The target is 4a-hydroxytetrahydrobiopterin dehydratase from Stramenopiles.

Target sequence, possibly one domain of the protein: MLSLRKLSASPLVLVARGLSTRVTPTLLTETERAVAFQQITGAWQRVPERDAIRRSFEFRDFNEAWGFMGRSALLAEQMGHHPEWFNVYNRVDVTLSTHDCGGLSKNDIDMAIAMNSYAQAV

Starting nanobody, numbered sequentially rather than by an antibody scheme: EVQLVESGGGLVQPGRSLTLSCAASGFTSSSYLMGWYRQAPGKQRELVAAIHGSDTYNADSVKGRFTISRDNAKNSIYLQMNSLRPEDTALYYCARDNKDSVEFEWVWGQGTQVTVSS

Computed backbone of the complex, before any changes:
């Protein structure tokens, strides 16, 4: 079997055979986690039995929750890194992990920090 | 019971060196992310150095001056502090990652005082 890894048939593949324009995220090392987790402690939690972080955000109303989600979604698309999330009215449950490396990468930490800021700005 | 006991703090003159020790008990220190934090008066506790396996980290403020190391036979970690400056004055804590908690928290020692003064 060639690989469980799927090759994209995007237009980029057509232009530059075998080339990738995107750097694959890497799993945070333990010492990198020491640094990264300082920035999210008190707000985000570990997910049991999964290398992921989660936070529940509760807003005043749906308009605030939607504003938070909208801004977060724009960043997610810019980063090419999208959260696992669920919204009911004023609550947004977010889980971050990086499928490509099987756990937490710098992208997850950067997204978490940005979401913390967006939640405060609503 | 998990315990972390720091030692080696004291009063030293600027430019001198000091070695902090942290004796671990109740767990095997080489199996955990271990670190040194410091807290100066009126400031937040900050990570100074960390070690896991052969991987190490040093904060930018101490890079090139401080070195974290481990002695597995003594179940201990060390912080070699060279070229000490007055701004290094702080209470220094040994810490272990508490990875079984859903919170991002450390297990702390009691701390050892380092004072750098003329």
């Amino acid at each position: 079997m060639l690989s469980l890894r799927k090759l994209s048939a995007s237009p980029l593949v057509l232009v530059a055979r075998g080339l990738s324009t995107r750097v694959t995220p890497t799993l945070l090392t333990e010492t990198e986690r020491a640094v990264a987790f300082q920035q999210i402690t008190g707000a985000w939690q570990r997910v049991p039995e999964r290398d992921a972080i989660r936070r529940s955000f509760e807003f005043r109303d749906f308009n605030e929750a939607w504003g938070f989600m909208g801004r977060s979604a724009l960043l997610a698309e810019q980063m090419g890194h999208h959260p696992e999330w669920f919204n009911v009215y004023n609550r947004v449950d977010v889980t971050l992990s990086t499928h490509d490396c099987g756990g937490l990468s710098k992208n997850d930490i950067d997204m978490a920090i940005a979401m913390n800021s967006y939640a405060q700005a609503v | 019971e998990v315990q972390l006991v720091e030692s080696g703090g004291g009063l030293v003159q600027p430019g001198r060196s000091l070695t902090l020790s942290c004796a671990a008990s109740g767990f095997t220190s080489s199996s955990y992310l271990m670190g040194w934090y410091r807290q100066a008066p009126g400031k937040q506790r900050e990570l100074v150095a960390a070690i896991h396996g052969s991987d190490t980290y040093n904060a930018d403020s101490v890079k090139g001056r401080f070195t974290i190391s481990r002695d597995n036979a003594k179940n201990s970690i060390y912080l070699q502090m060279n070229s000490l400056r007055p701004e290094d004055t702080a209470l220094y804590y040994c810490a272990r990652d508490n990875k079984d908690s859903v919170e991002f928290e450390w297990v702390w020692g009691q701390g050892t005082q380092v004072t750098v003064s003329s």

Every structure and binding change described here is a computational prediction, not an experimental observation.

The first candidate, H52N in the binder's CDR2, is predicted to bind far worse than the starting design. His52 rests against the target's Glu30, whereas the asparagine variant cannot be placed reliably on the target. The histidine ring may offer a surface that a small amide cannot replace. The starting design remains the parent sequence, on which the next candidate is built.

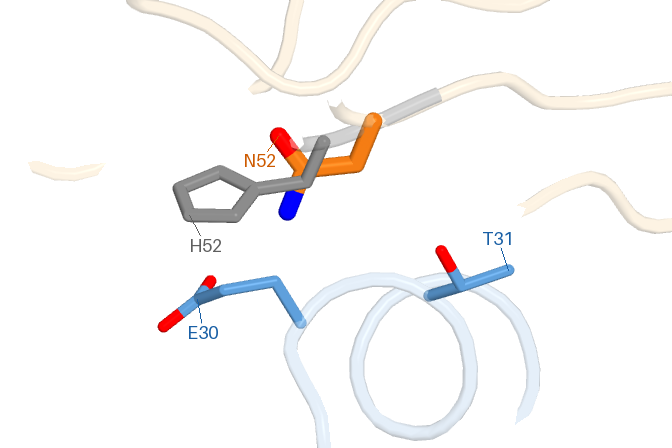
H52N is shown with the old side chain in gray, the new one in orange, and target residues Glu30 and Thr31 in blue. In every panel, a dashed line is a polar contact in that particular model; only those that persist from model to model count as bonds in the text.

K99G, in CDR3, is predicted to weaken binding and is dropped. Lysine and glycine alike only graze the target's Arg46, but backbone hydrogen bonds disappear farther along the loop, from binder Glu103 to target Arg46 and from binder Phe104 to target Thr41. Glycine's flexibility may loosen the loop.

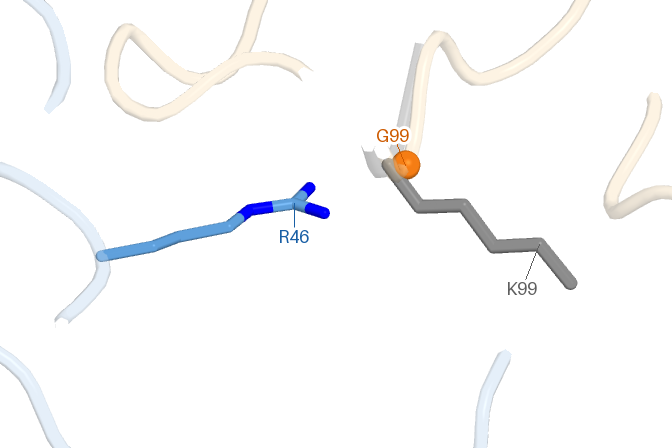
K99G is shown beside target Arg46.

The CDR3 pair V102E and W106Y is disfavored by the calculation, so neither is kept. Glu102 retains valine's backbone hydrogen bond with target Arg46, trades packing on target Gln45 for Pro48, and forms a salt bridge with target Arg54. Tyr106 hardly reaches target Ala34, which tryptophan covered, and binder Phe104 loses its bond to target Thr41. Either substitution could be responsible, but a new salt bridge evidently guarantees nothing.

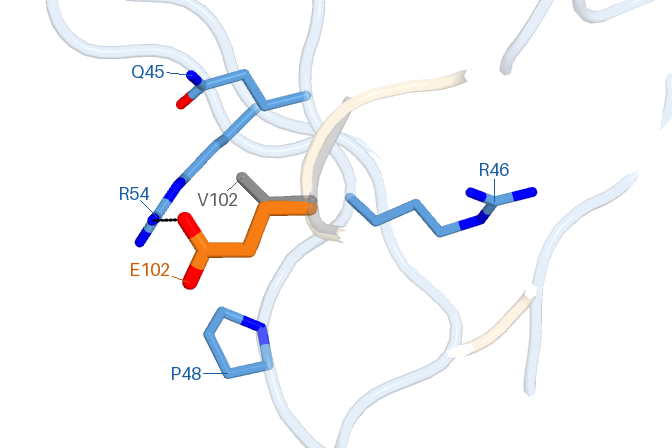
V102E is shown with target Gln45, Arg46, Pro48 and Arg54.

Combining Y57F and F104H is predicted to be very harmful, and the pair is discarded. In the parent sequence, CDR2's Tyr57 lies against target Thr31 and Val35, while Phe104 sits among target Phe37, Ile40, Thr41, Trp44, Gln45, Arg46 and Ile53. The variant has no dependable modelled position. Polar histidine plausibly suits that largely hydrophobic pocket poorly, though the lost tyrosine hydroxyl could also matter.

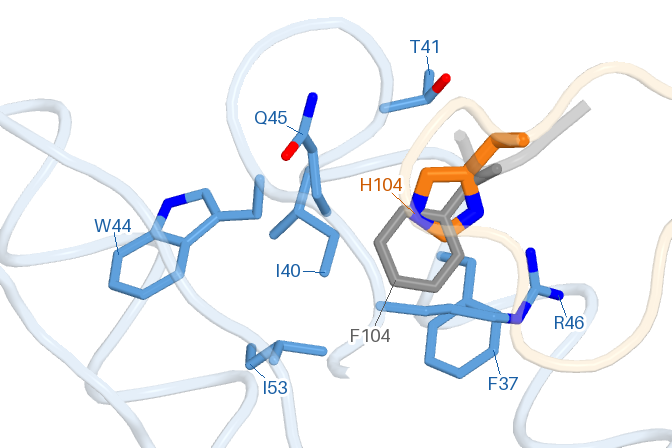
F104H is overlaid on the parent's pose, among target residues including Phe37, Ile40, Trp44 and Ile53.

L33T, in CDR1, is predicted to strengthen binding and enters the parent sequence. Leucine presses on Glu30, Thr31 and Ala34 of the target helix; the smaller threonine only brushes Glu30 and Ala34. Binder Asn98 gains a backbone hydrogen bond to target Arg46, while binder Asp97 loses its salt bridge to that arginine and Phe104 its bond to target Thr41. Less bulk may let the binder settle differently, but these contacts do not clearly explain the gain.

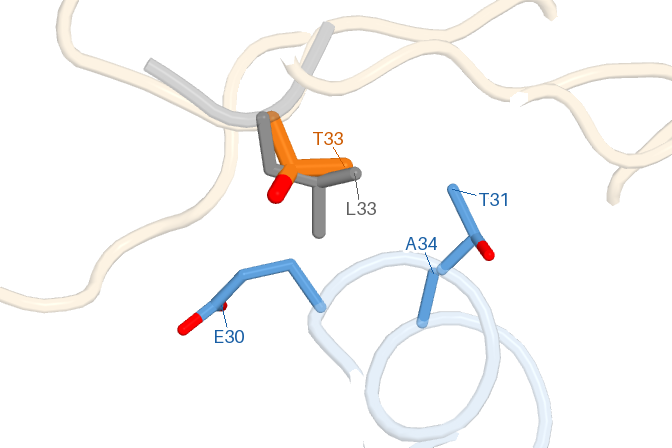
L33T is shown facing target Glu30, Thr31 and Ala34.

With D55N and E103G together, the nanobody is predicted to bind worse, and the parent sequence stands. Asn55 gives up aspartate's hydrogen bond and packing with target Thr31. Gly103 keeps the backbone bond to target Arg46 but has no side chain to replace glutamate's hydrogen bond and packing with target Gln45. Elsewhere, binder Glu105 gains a bond to target Thr41, and binder Val102 leaves target Pro48. This candidate alone cannot apportion the cost.

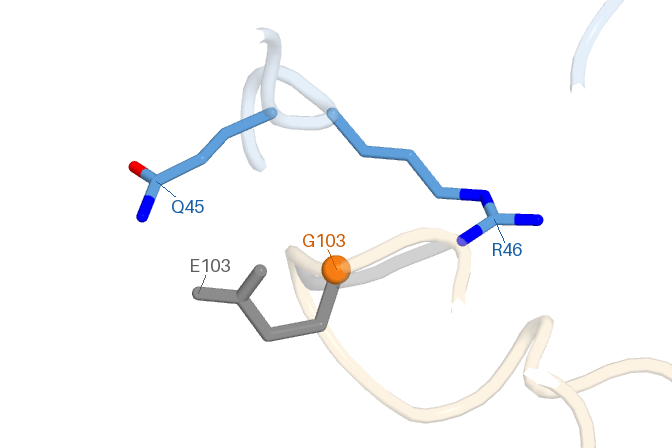
E103G is shown with target Gln45 and Arg46.

Y57W with E103D is predicted to be harmless but no real help, and is not carried forward. Tryptophan covers target Val35 as tyrosine does. Asp103 still hydrogen-bonds to target Gln45, while its backbone bond moves from target Arg46 to Thr41. Binder Asn98 loses its bond to target Arg46, and Val102 its contact with target Pro48. Preserving an aromatic ring and an acid may be what makes these shifts tolerable.

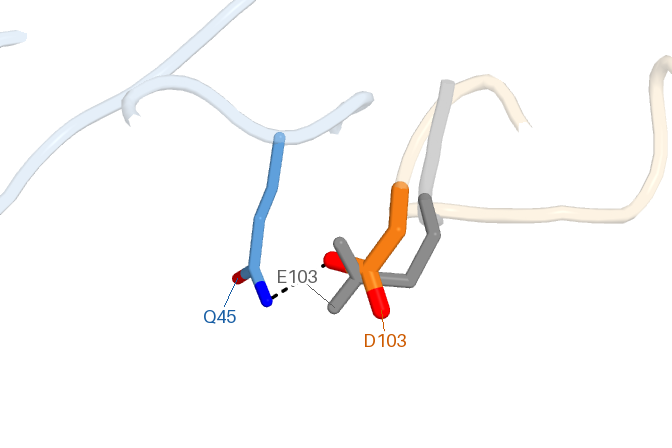
E103D is shown next to target Gln45.

D55S leaves predicted binding about the same, so Asp55 stays. Aspartate hydrogen-bonds to target Thr31 and leans on it, whereas serine scarcely meets it. That bond seems worth little, perhaps because water can satisfy the same groups.

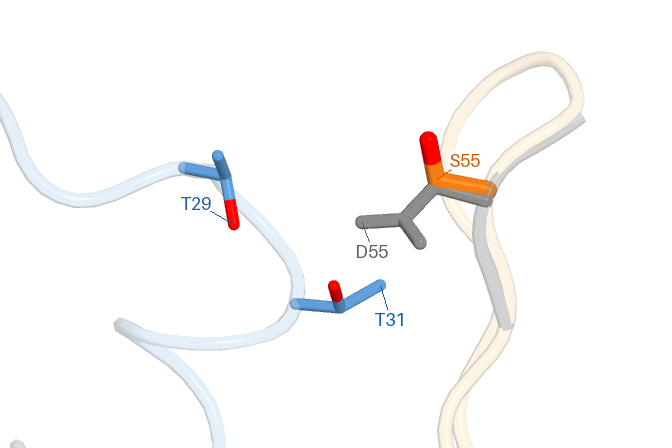
D55S is shown near target Thr29 and Thr31.

The calculation strongly disfavors A50S with Y57L, and both are dropped. Where Ala50 only skims the helix, Ser50 contacts target Thr31 and hydrogen-bonds to its backbone. Leu57 lies on target Thr31 and Glu32 instead of Val35. The binder's framework Tyr37 gains a bond to the backbone of target Ala34, and Val102 loses target Pro48. Removing the ring from Val35 or burying a polar serine might outweigh the added bonds.

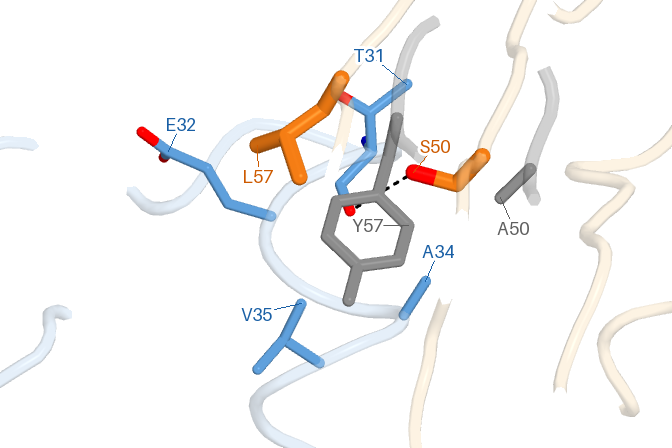
Y57L and A50S are shown along target Thr31, Glu32, Ala34 and Val35.

Y57N with V102P is predicted to weaken binding and is set aside. Asn57 still touches target Val35 and adds Thr31, but with a smaller, polar surface. Pro102 keeps the backbone bond with target Arg46 while losing valine's packing against target Gln45 and Pro48. Among other shifts, binder Asp97 regains its salt bridge with Arg46. Poorer nonpolar contact at either substituted site could explain the result.

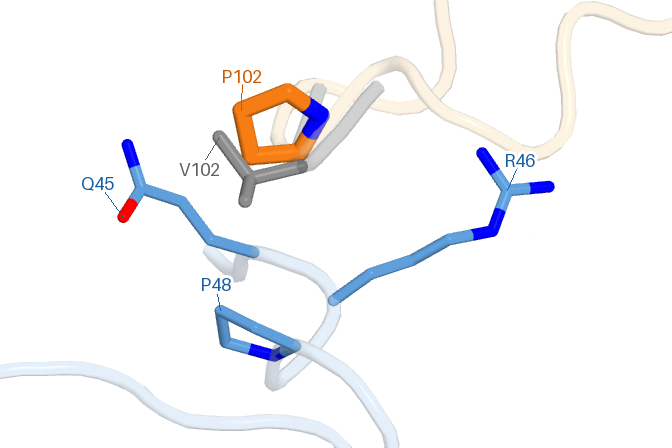
V102P is shown with target Gln45, Arg46 and Pro48.

F104L is predicted to be helpful and joins L33T in the parent sequence. Leucine keeps phenylalanine's contacts with target Phe37, Ile40, Thr41, Trp44 and Arg46, but not those with Gln45 and Ile53. Binder Glu103 also stops packing against Gln45. Since the contacts shrink, the gain may reflect fit: a branched hydrophobic side chain could sit here more comfortably than a rigid ring.

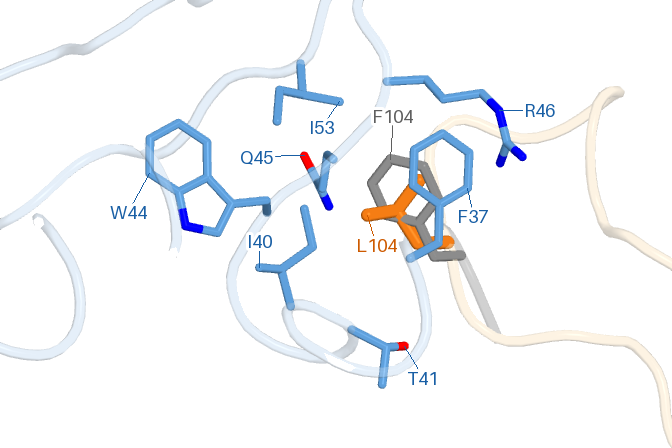
F104L is shown among target Phe37, Ile40, Thr41, Trp44, Gln45, Arg46 and Ile53.

At the same position, L104T is predicted to bind far worse, so leucine stays. Threonine makes no lasting contact with the pocket that leucine occupies, and binder Glu103 loses its backbone bond to target Arg46. Threonine is probably too short and too polar to anchor the loop.

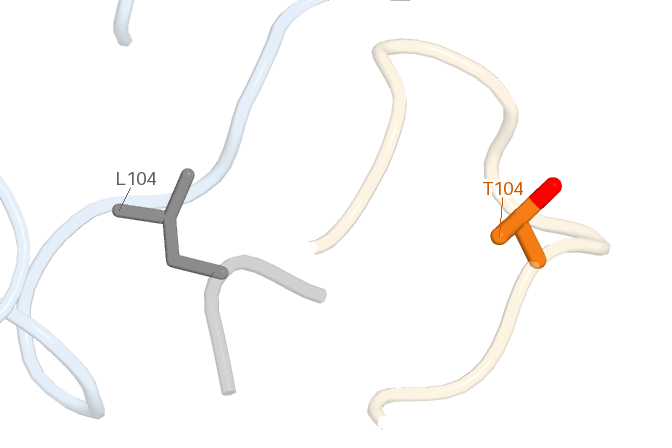
L104T is shown with the old binder overlaid on the new pose and no target residue within drawing range.

Y57A is disfavored by the calculation and is not kept. In this parent sequence, Tyr57 spans target Thr31 and Val35, while alanine reaches only Thr31. Made alone, this substitution gives cleaner evidence than the earlier pairs that a large side chain over Val35 is useful.

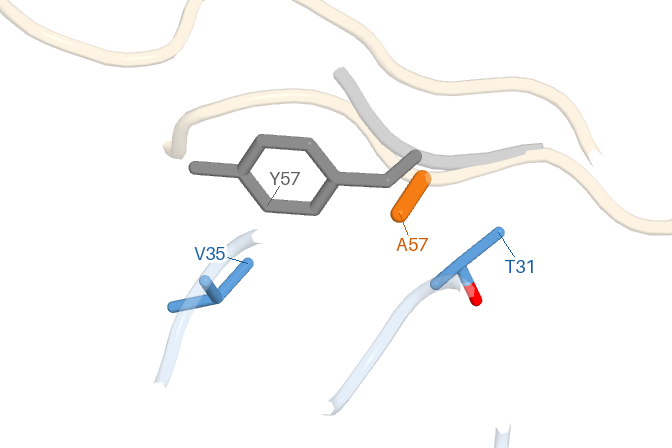
Y57A is shown opposite target Thr31 and Val35.

D55N on its own is predicted to make little difference, and the parent sequence is unchanged. Like serine, asparagine loses the hydrogen bond to target Thr31 without evident cost. This points to E103G as the likelier problem in the earlier pair, although that pair had a different parent.

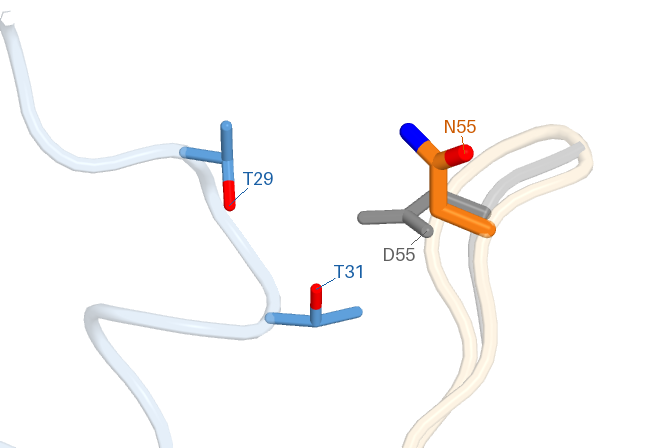
D55N is shown beside target Thr29 and Thr31.

K99R with E105D is predicted to strengthen binding, and both are carried forward. Lys99 makes only glancing contact with target Arg46, whereas Arg99 forms a salt bridge with target Glu30. Asp105, shorter than glutamate, loses the hydrogen bonds to target Thr41. The salt bridge is an appealing explanation, especially as it could offset repulsion between Glu30 and binder Asp97, but neither substitution is tested alone.

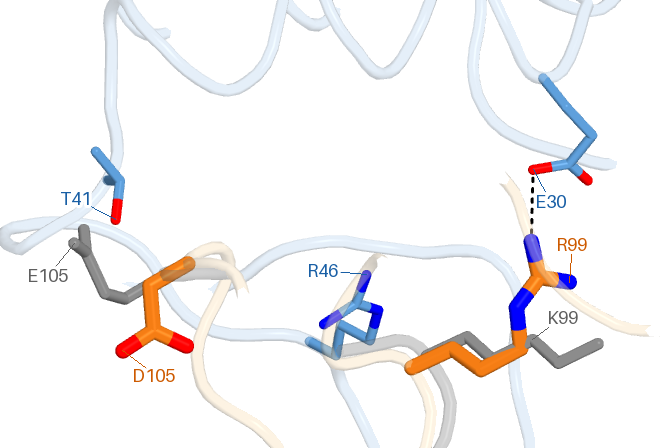
K99R and E105D are shown with target Glu30, Thr41 and Arg46.

E103P is predicted to be very harmful and is rejected. Proline retains the backbone bond to target Arg46 but loses glutamate's hydrogen bond to target Gln45, which binder Leu104 now touches. The missing bond may matter, and proline's ring may also strain the loop beside its anchor.

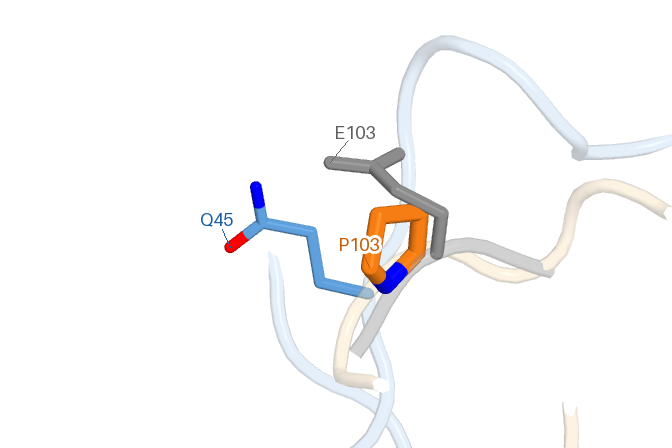
E103P is shown next to target Gln45.

The best design overall carries L33T, K99R, F104L and E105D. It is predicted to bind far better than the start, with a confidently modelled interface.

Final sequence: EVQLVESGGGLVQPGRSLTLSCAASGFTSSSYTMGWYRQAPGKQRELVAAIHGSDTYNADSVKGRFTISRDNAKNSIYLQMNSLRPEDTALYYCARDNRDSVELDWVWGQGTQVTVSS

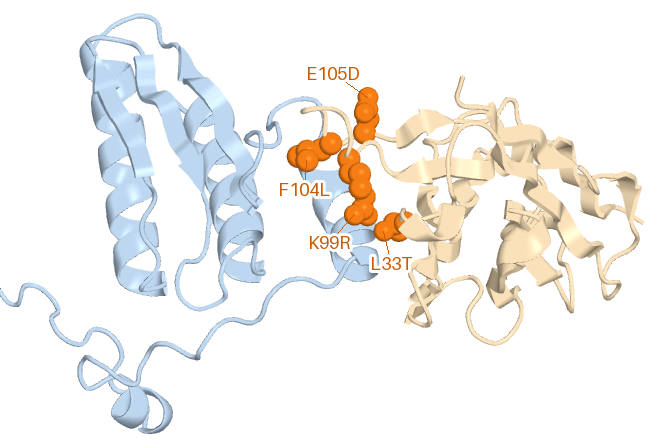
The final complex is shown with the target in pale blue, the binder in pale orange, and side chains that differ from the start as orange spheres.

Against this target, the predictions favor a hydrophobic anchor at binder position 104, with leucine the best of those tried, seated among target Phe37, Ile40, Thr41, Trp44 and Arg46. Binder residues 98 and 101 to 103 support it through backbone hydrogen bonds with Arg46. Valine at 102 covers target Gln45 and Pro48, and an acid at 103 hydrogen-bonds to Gln45.

Along the target helix, the predictions favor binder His52 against Glu30, an aromatic residue at 57 over Val35, and threonine rather than leucine at 33. Binder Arg99, favored together with Asp105, pairs with target Glu30. Binder Trp106 covers target Ala34, and framework Tyr37 and Leu47 also meet the helix, though neither is varied. Position 55 tolerates serine or asparagine.

The calculation argues against polar residues at 104, glycine at 99, asparagine at 52, smaller nonaromatic residues at 57, and proline or probably glycine at 103. Extra hydrogen bonds or salt bridges did not rescue the candidates that gave up aromatic packing at 57 or 106.